Engineer: The target is a bacterial metallopeptidase family protein, or possibly one domain of it: MDMVIFESLIEDAIERIPKKFKKILEKENIKLLAREKTPDAIHDKFKNSIVFGVFIGVPHNKRSIFNIQSEPTRIELYKESFEQVFKKEEEIETQIVKTVIHEIGHYFGFSEEELRHYRV

The starting design is an antibody Fv: VH: QVQLVQSGAEVKKPGASVKVSCKASGYTNEYSPLNWMRQAPGQGLEWMGWILIGYGPATYADKFQGRVTFTLDTSISTAYMELSRLRSDDTAVYYCAREVEDEEKNGSYLIWGQGTLVTVSS VL: DVVMTQSPLSLPVTLGQPASISCRSSQSLLDSSGEDWLHWYLQKPGQSPQLLIYENSNRFSGVPDRFSGSGSGTDFTLKISRVEAEDVGVYYCMQTLQDPLTFGQGTKLEIK

Here is the predicted structure of the unmutated complex.
Amino acid sequence: MDMVIFESLIEDAIERIPKKFKKILEKENIKLLAREKTPDAIHDKFKNSIVFGVFIGVPHNKRSIFNIQSEPTRIELYKESFEQVFKKEEEIETQIVKTVIHEIGHYFGFSEEELRHYRV
Amino acid sequence: QVQLVQSGAEVKKPGASVKVSCKASGYTNEYSPLNWMRQAPGQGLEWMGWILIGYGPATYADKFQGRVTFTLDTSISTAYMELSRLRSDDTAVYYCAREVEDEEKNGSYLIWGQGTLVTVSS
Amino acid sequence: DVVMTQSPLSLPVTLGQPASISCRSSQSLLDSSGEDWLHWYLQKPGQSPQLLIYENSNRFSGVPDRFSGSGSGTDFTLKISRVEAEDVGVYYCMQTLQDPLTFGQGTKLEIK
């Protein structure tokens, strides 16, 4: 699909996220960014897995006394990853919702193991 | 309309565990926080934590960390709160409360269950 | 943690007269969208808490228009324009802006 269409699905998915979580994105200035492909560094770390998105930033429970903001806090979403698994836009939108909720779990400091336990 | 129906009152001895159920009806499964609160006799309300309906991870208030577990059984639209190593000061009415979004005013609020009295006495 | 402070804690009121309950938070409850995450509940004797007002200014469905919320940020007021016998109980303010969710101590409204 076109990147513009993927970005539109992300906007639609945001409206399906709980209001409590939408406010966290806004309060913490967490950006949702569409990317064409999973970065090589991420692909190499999770080889044999499809990575839909990653949280990049300092989790809420680990925010330090330092006020250094060298990189924006963000959730990156990888269009190619969704396209590898799903053919319909409605399926991709639903998986974007799940992925964003999962990555917001990292804001609360949940480990990948904890979040993986609750994945469906 | 979302309705939350909780399990009945329980009497427990110190050191035991209790598991309170909260069954939802009149809703579709979506991602929403389900909170747990309690109120000791003659006292105010105290938040215990929440679990995300539809996804499953839970957050616990510091006071209850290590003693409370929230779980879901989505097949019967039921959430559970289990509190272990009960003490007499755990005697309280326990509530589940689910976040609901207001379609008309673009706001949100909590819908509460009827409460479950748990009495801990020797 | 956000500390919620109610006043008064005990409020005797004559039937038909107005009543006012104050709630103060230790931190602003106003989000960047201009919404206050402050809610008001009434707990009648022997019952679970009932929602009156959500997000400071929205009356919940079925709540009489004699109940209203005002204020913003850290200072909030619940007003009852004409107290009726059915309004007896304990009133709580609650914030949902951040975890842990926290409640005021309660204001016991009594007739007389």
């Amino acid at each position: 699909m076109d990147m513009v269409i993927f970005e539109s699905l992300i906007e639609d998915a945001i409206e399906r996220i709980p209001k409590k979580f939408k406010k966290i994105l806004e309060k913490e200035n967490i950006k949702l960014l569409a990317r064409e492909k999973t970065p090589d560094a991420i692909h190499d770390k999770f080889k044999n897995s499809i990575v839909f998105g990653v949280f990049i930033g300092v989790p809420h429970n680990k925010r330090s006394i330092f006020n250094i903001q060298s990189e924006p806090t963000r959730i990156e979403l990888y269009k190619e990853s969704f396209e590898q698994v799903f053919k319909k836009e409605e399926e991709i939108e639903t998986q974007i919702v799940k992925t964003v909720i999962h990555e917001i779990g990292h804001y609360f400091g949940f480990s990948e193991e904890e979040l993986r336990h609750y994945r469906v | 309309q979302v309705q939350l129906v909780q399990s009945g009152a329980e009497v427990k001895k110190p050191g035991a565990s209790v598991k309170v159920s909260c069954k939802a009806s009149g809703y579709t499964n979506e991602y929403s926080p389900l909170n747990w609160m309690r109120q000791a006799p003659g006292q105010g309300l105290e938040w215990m934590g929440w679990i995300l309906i539809g996804y499953g991870p839970a957050t616990y208030a510091d006071k209850f960390q290590g003693r409370v577990t929230f779980t879901l059984d989505t097949s019967i639209s039921t959430a559970y709160m289990e509190l272990s190593r009960l003490r007499s000061d755990d005697t309280a009415v326990y509530y589940c409360a689910r976040e609901v979004e207001d379609e008309e005013k673009n706001g949100s609020y909590l819908i509460w269950g009827q409460g479950t009295l748990v009495t801990v006495s020797s | 943690d956000v500390v919620m402070t109610q006043s008064p804690l005990s409020l005797p009121v004559t039937l038909g007269q107005p009543a006012s309950i104050s709630c103060r938070s230790s931190q602003s409850l106003l989000d960047s969208s201009g919404e206050d995450w402050l809610h008001w509940y009434l707990q009648k004797p022997g019952q679970s808490p009932q929602l009156l007002i959500y997000e400071n200014s929205n009356r919940f469905s079925g709540v009489p228009d004699r109940f209203s919320g005002s204020g913003s940020g850290t200072d909030f007021t619940l007003k009852i324009s004409r107290v009726e016998a059915e309004d007896v109980g304990v009133y709580y303010c609650m914030q949902t802006l951040q975890d842990p969710l926290t409640f005021g101590q309660g204001t016991k409204l009594e007739i007389k």

How does it sit on the target?

Analyst: All binding effects here are estimated from modeled structures, and none has been tested experimentally. Numbering runs sequentially along each chain; binder residues carry VH or VL, and unprefixed residues are the target's.

VH Tyr31, VH Trp50, VH Leu52, VH Tyr55 and VH Pro57 cover a hydrophobic patch that includes Pro18, Phe21, Ile101, Phe108 and Phe110. Beside it, a lysine-rich target helix forms salt bridges: Lys19 with VL Glu35 and VL Glu55, Lys20 with VL Asp99, and Lys23 with VL Asp31.

Engineer: What does VH proline 33 to isoleucine do? In CDR-H1, the proline rests against Lys20.

Analyst: Predicted binding is improved, and this mutant becomes the incumbent, the design that further substitutions build on. Isoleucine keeps the Lys20 contact, while VH Glu101 gains a salt bridge to Lys22 and VH Ser108 meets Lys19. Replacing the rigid proline may let neighboring CDR-H3 settle against the helix.

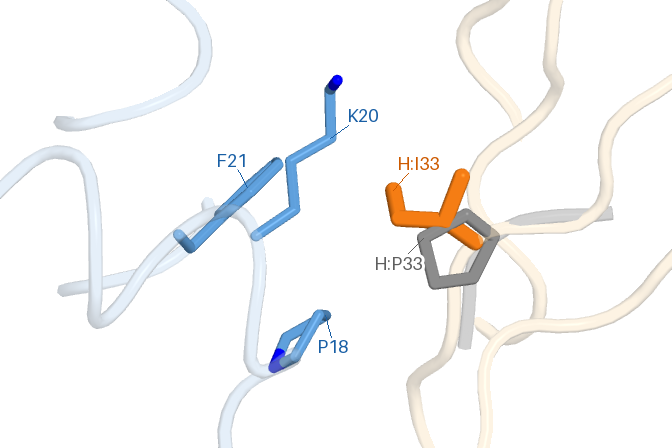
VH proline 33 to isoleucine, with the old side chain gray, the new one orange, and target Pro18, Lys20 and Phe21 blue. Each close-up shows one of several predicted models, with close polar atoms joined by dashes; the discussion ignores those that don't recur across predictions.

Engineer: And its neighbor, VH serine 32 to tryptophan? The serine only grazes Pro18.

Analyst: Predicted binding is essentially unchanged, so the incumbent stays. Tryptophan also just brushes Pro18, so its bulk apparently finds little to cover.

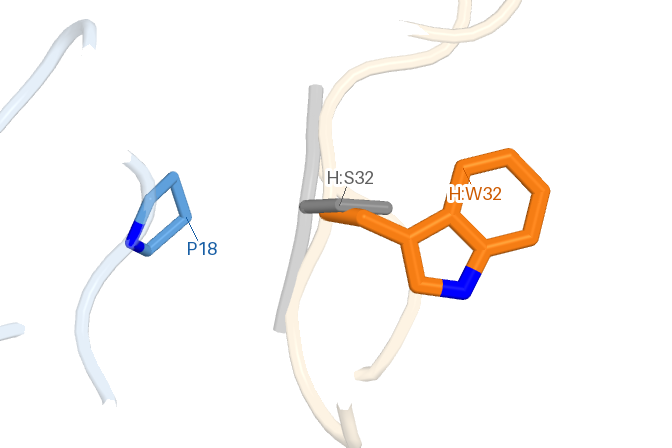
VH serine 32 to tryptophan, beside target Pro18.

Engineer: What about VH glutamate 30 to tryptophan? That glutamate forms a salt bridge with Arg16.

Analyst: Predicted binding is sharply reduced. The ring hardly reaches Arg16, which suggests that the charge pair matters and a glancing contact cannot replace it.

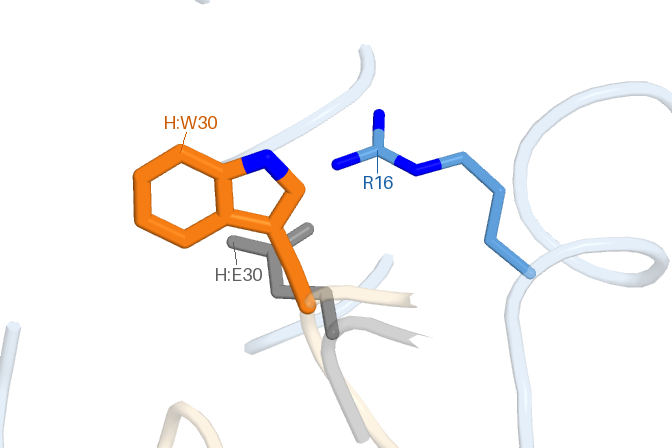
VH glutamate 30 to tryptophan, beside target Arg16.

Engineer: In CDR-H2, how does VH leucine 52 to phenylalanine fare? The leucine lies against Phe21.

Analyst: It reduces predicted binding. Phenylalanine reaches Pro18 and Ile101 as well as Phe21, but VH Trp50 loses Phe110, and VH Tyr55 loses Ile101 and Leu115. The larger ring probably displaces its neighbors.

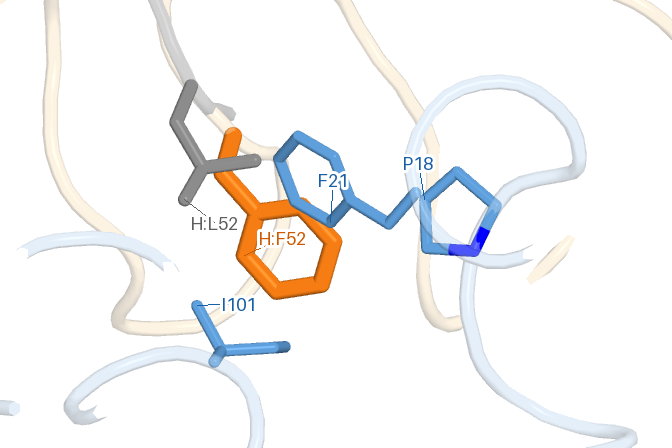
VH leucine 52 to phenylalanine, with target Pro18, Phe21 and Ile101.

Engineer: What of VL tryptophan 37 to serine, at a framework position that contacts Lys23?

Analyst: Predicted binding stays about level, and the tryptophan is kept. Serine scarcely meets Lys23, VL Ser33 loses its hydrogen bond there, and VH Tyr55 leaves Leu115. A new hydrogen bond from VL Ser32 to Glu26 may compensate.

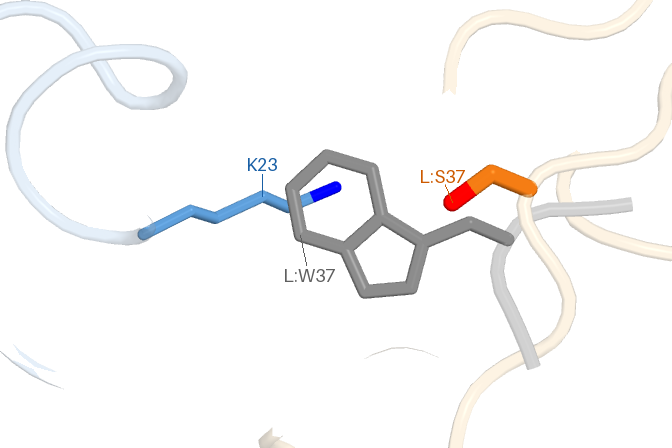
VL tryptophan 37 to serine, beside target Lys23.

Engineer: Back at the leucine on Phe21, what does VH leucine 52 to aspartate do?

Analyst: Predicted binding is greatly reduced, and no reliable bound arrangement emerges. Burying a charge in a hydrophobic patch is likely costly. Taken with the phenylalanine mutant, this suggests a site for a medium-sized nonpolar side chain.

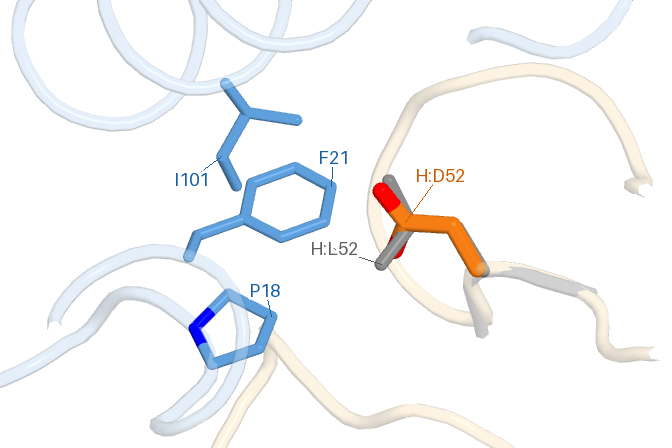
VH leucine 52 to aspartate, overlaid on the incumbent's pose near target Pro18, Phe21 and Ile101.

Engineer: And VH alanine 58 to tyrosine? The alanine makes only faint contact with Phe110.

Analyst: This mutant has reduced predicted binding. Tyrosine lies against Phe110 and Tyr118, but VH Trp50 loses Phe110, VH Tyr55 loses Leu115, and VH Ser108 loses Lys19. The ring seems to compete for surface already in use.

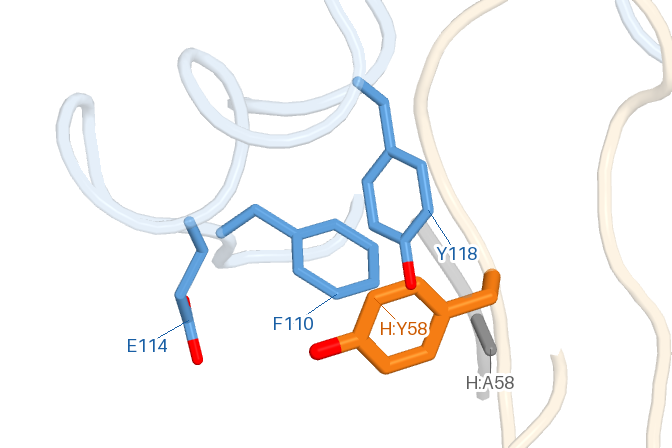
VH alanine 58 to tyrosine, with target Phe110, Glu114 and Tyr118.

Engineer: What happens with VH tryptophan 50 to leucine? The tryptophan spans Lys20, Phe21, Phe108 and Phe110.

Analyst: There is a large reduction in predicted binding, and the mutant cannot be placed with confidence. Leucine is presumably too small to bridge that aromatic cluster.

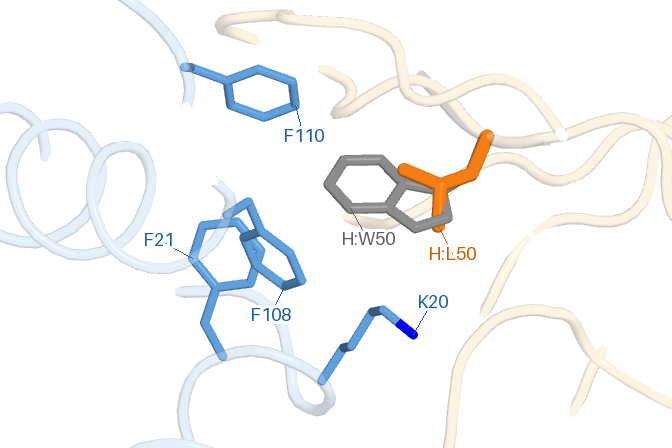
VH tryptophan 50 to leucine, overlaid on the incumbent's pose near target Lys20, Phe21, Phe108 and Phe110.

Engineer: In CDR-H3, what about VH glutamate 99 to phenylalanine? The glutamate touches Lys19 and hydrogen-bonds to its backbone.

Analyst: Predicted binding is reduced. Phenylalanine finds no lasting contact, VH Trp50 loses Phe110, and VH Glu101 loses its bridge to Lys22, although VL Asp31 meets Lys23. The backbone bond, which phenylalanine's ring cannot make, may anchor the loop.

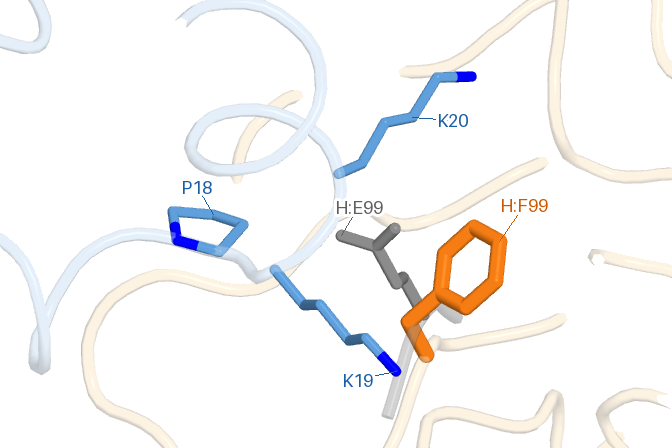
VH glutamate 99 to phenylalanine, with target Pro18, Lys19 and Lys20.

Engineer: And VH serine 108 to arginine? That serine also sits against Lys19.

Analyst: Predicted binding is strongly reduced, with no dependable model of the complex. A long, positive side chain would plausibly be both crowded and repelled among the target's lysines.

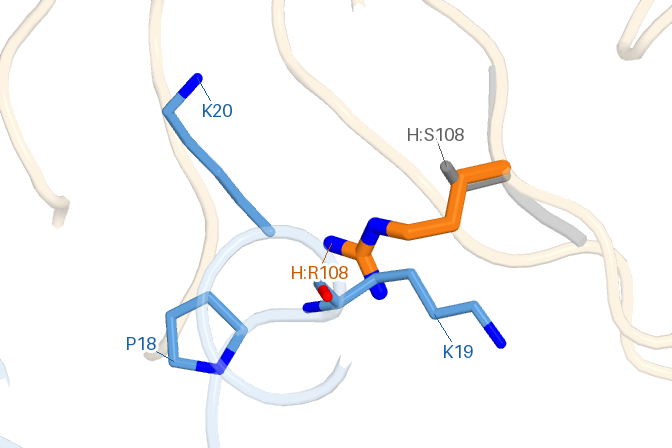
VH serine 108 to arginine, overlaid on the incumbent's pose near target Pro18, Lys19 and Lys20.

Engineer: In CDR-L3, how does VL leucine 97 to tryptophan fare? The leucine has no consistent contact with the target.

Analyst: It improves predicted binding and joins the incumbent. Tryptophan lies against Lys27 and hydrogen-bonds to it through its own backbone. At Lys23, VL Glu55 gains a salt bridge while VL Ser33 loses a hydrogen bond. The broad ring probably helps by covering the hydrocarbon stretch of Lys27.

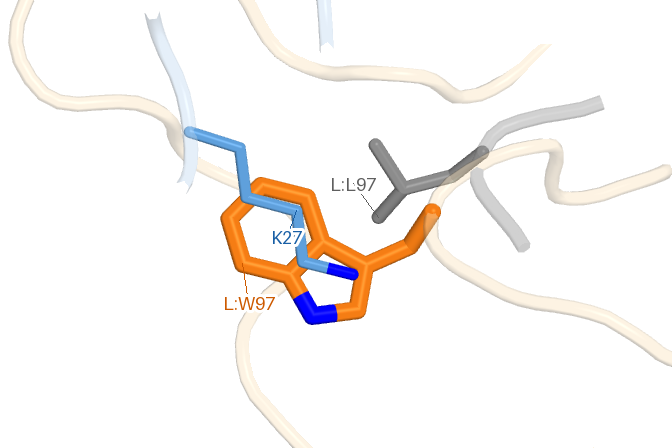
VL leucine 97 to tryptophan, beside target Lys27.

Engineer: What about VH glutamate 99 to threonine? The glutamate now touches Lys19 and Lys20 and bonds to the backbone of each.

Analyst: The substitution reduces predicted binding. Threonine makes no stable contact, VH Ile33 loses Pro18, VH Trp50 loses Phe110, and VH Glu101 loses Lys22, despite gains in CDR-L1. Both mutants here suggest that glutamate's reach and hydrogen bonding are needed together.

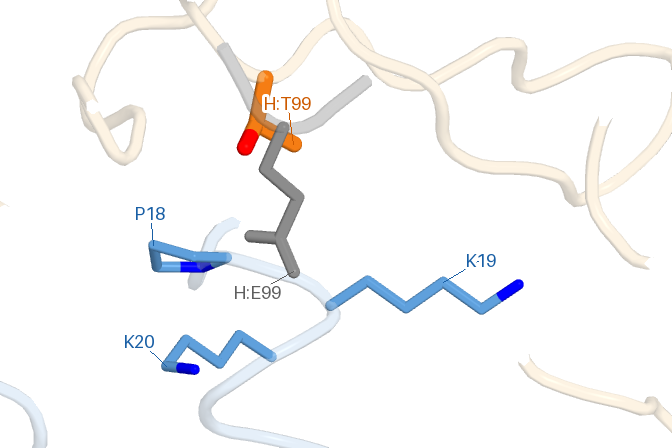
VH glutamate 99 to threonine, with target Pro18, Lys19 and Lys20.

Engineer: And VL threonine 96 to asparagine? The threonine has no regular partner on the target.

Analyst: Predicted binding is reduced. The asparagine's backbone bonds to Lys23, and other VL residues engage Lys19, but VH Glu99 loses its bonds to the backbone of Lys19 and Lys20. That looks like an unfavorable trade.

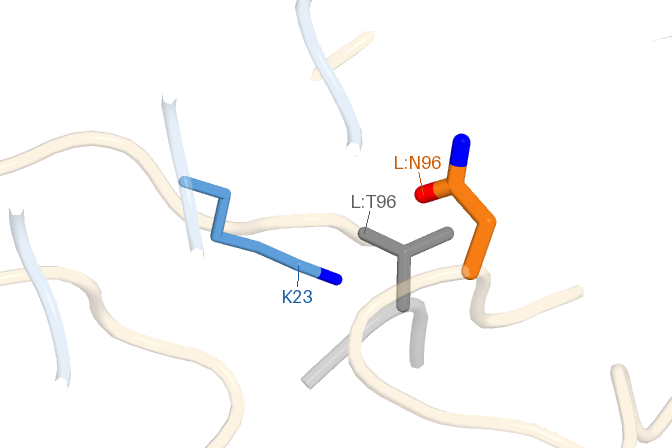
VL threonine 96 to asparagine, beside target Lys23.

Engineer: What does VL glutamine 98 to tryptophan do? The glutamine just skims Lys27.

Analyst: It greatly reduces predicted binding. Tryptophan finds no steady partner, VH Trp50 loses Lys20 and Phe110, and VH Glu99 loses its bond to Lys19. VL gains polar contacts with Lys19 and Lys23, so the binder may shift at the expense of its VH anchors.

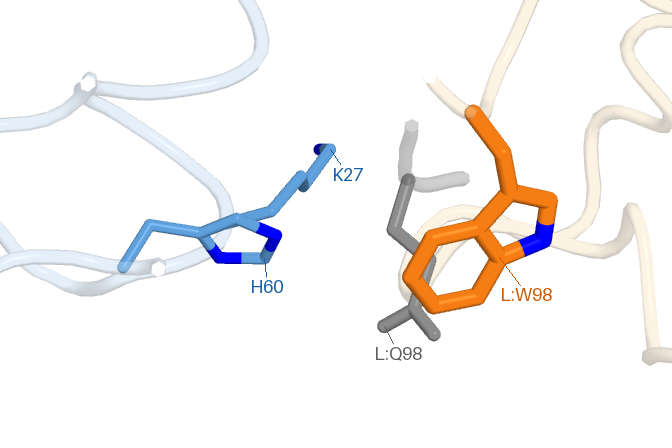
VL glutamine 98 to tryptophan, with target Lys27 and His60.

Engineer: How about VH tyrosine 55 to phenylalanine? In the incumbent, this CDR-H2 tyrosine only brushes Tyr118.

Analyst: Predicted binding is improved, making this the incumbent. Phenylalanine nestles against Lys98, Ile101 and Val120, while VH Tyr31 gives up Ile101 and VH Ser108 gains a hydrogen bond to Lys23. Without the hydroxyl, the ring probably settles more easily on nonpolar surface.

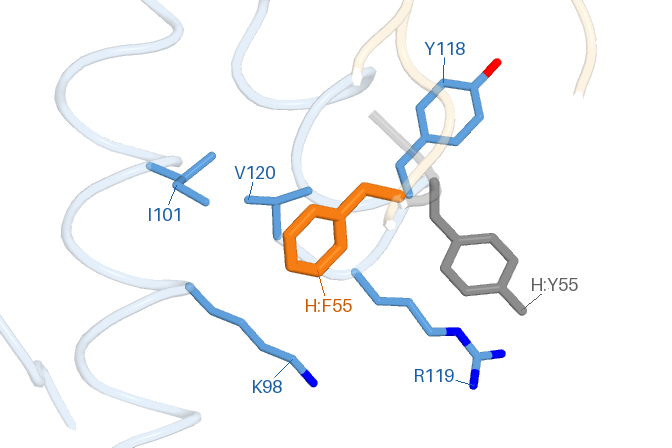
VH tyrosine 55 to phenylalanine, with target Lys98, Ile101, Tyr118 and Val120.

Engineer: And VL glutamate 55 to aspartate, in CDR-L2? The glutamate forms a salt bridge with Lys23.

Analyst: Predicted binding is about the same, and glutamate stays. The shorter aspartate hardly reaches Lys23, suggesting that this bridge contributes little.

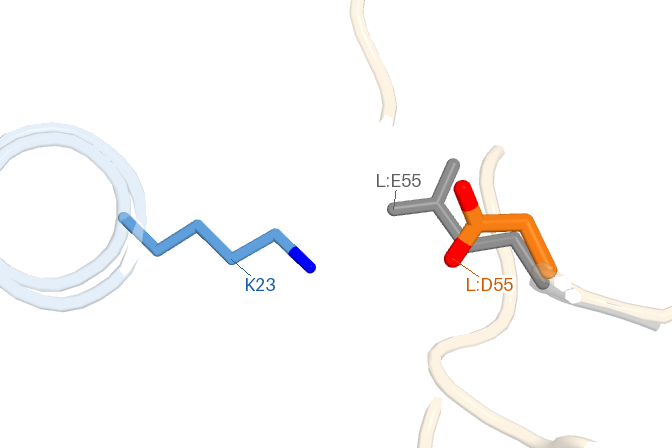
VL glutamate 55 to aspartate, beside target Lys23.

Engineer: What about VH threonine 59 to phenylalanine? The threonine rests on Phe110.

Analyst: That leaves predicted binding effectively unchanged, so the incumbent stands. The ring contacts Phe108 instead, while VH Leu52 loses Phe21; gain and loss may cancel.

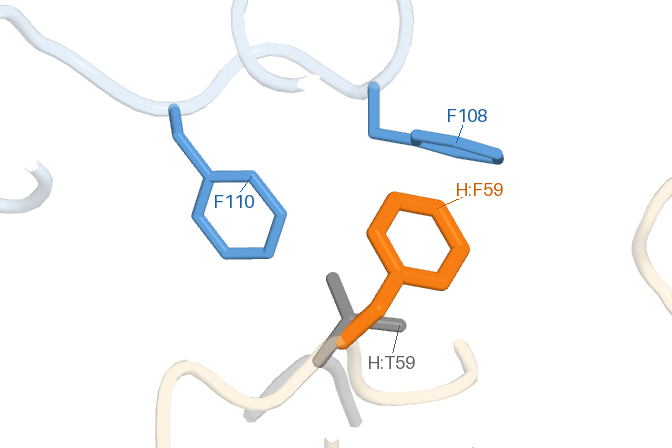
VH threonine 59 to phenylalanine, with target Phe108 and Phe110.

Engineer: Which design ranks highest overall?

Analyst: The one combining VH proline 33 to isoleucine, VL leucine 97 to tryptophan and VH tyrosine 55 to phenylalanine. Its predicted binding is greatly improved over the start, and its interface is modeled with confidence.

Its sequence is: VH: QVQLVQSGAEVKKPGASVKVSCKASGYTNEYSILNWMRQAPGQGLEWMGWILIGFGPATYADKFQGRVTFTLDTSISTAYMELSRLRSDDTAVYYCAREVEDEEKNGSYLIWGQGTLVTVSS VL: DVVMTQSPLSLPVTLGQPASISCRSSQSLLDSSGEDWLHWYLQKPGQSPQLLIYENSNRFSGVPDRFSGSGSGTDFTLKISRVEAEDVGVYYCMQTWQDPLTFGQGTKLEIK

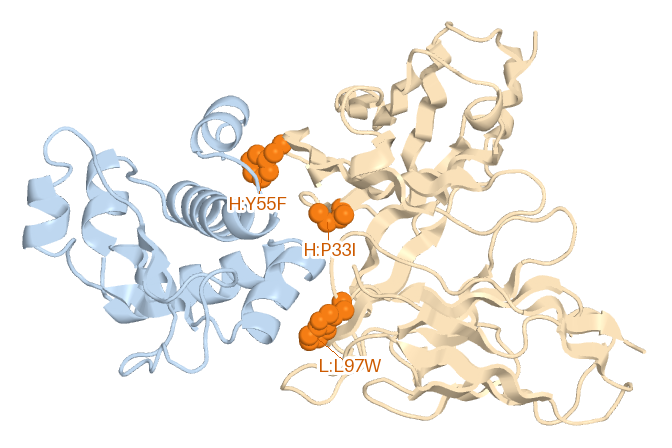
The whole final complex, with the target pale blue, the binder pale orange and side chains that differ from the start as orange spheres.

Engineer: What does this target want from a binder?

Analyst: The predictions favor closely fitted nonpolar side chains over the hydrophobic patch: tryptophan at VH 50, leucine at VH 52, isoleucine at VH 33 and phenylalanine at VH 55. Along the basic stretch, they favor glutamate at VH 30 for Arg16, glutamate at VH 99 for the backbone of Lys19 and Lys20, a small residue such as serine at VH 108, and tryptophan at VL 97 for Lys27.

VH 32, VH 59, VL 37 and VL 55 tolerate the substitutions tried. The predictions disfavor charge in the hydrophobic patch, arginine at VH 108, and larger side chains at VH 52, VH 58, VL 96 or VL 98, where new contacts come with losses at VH Trp50 or VH Glu99.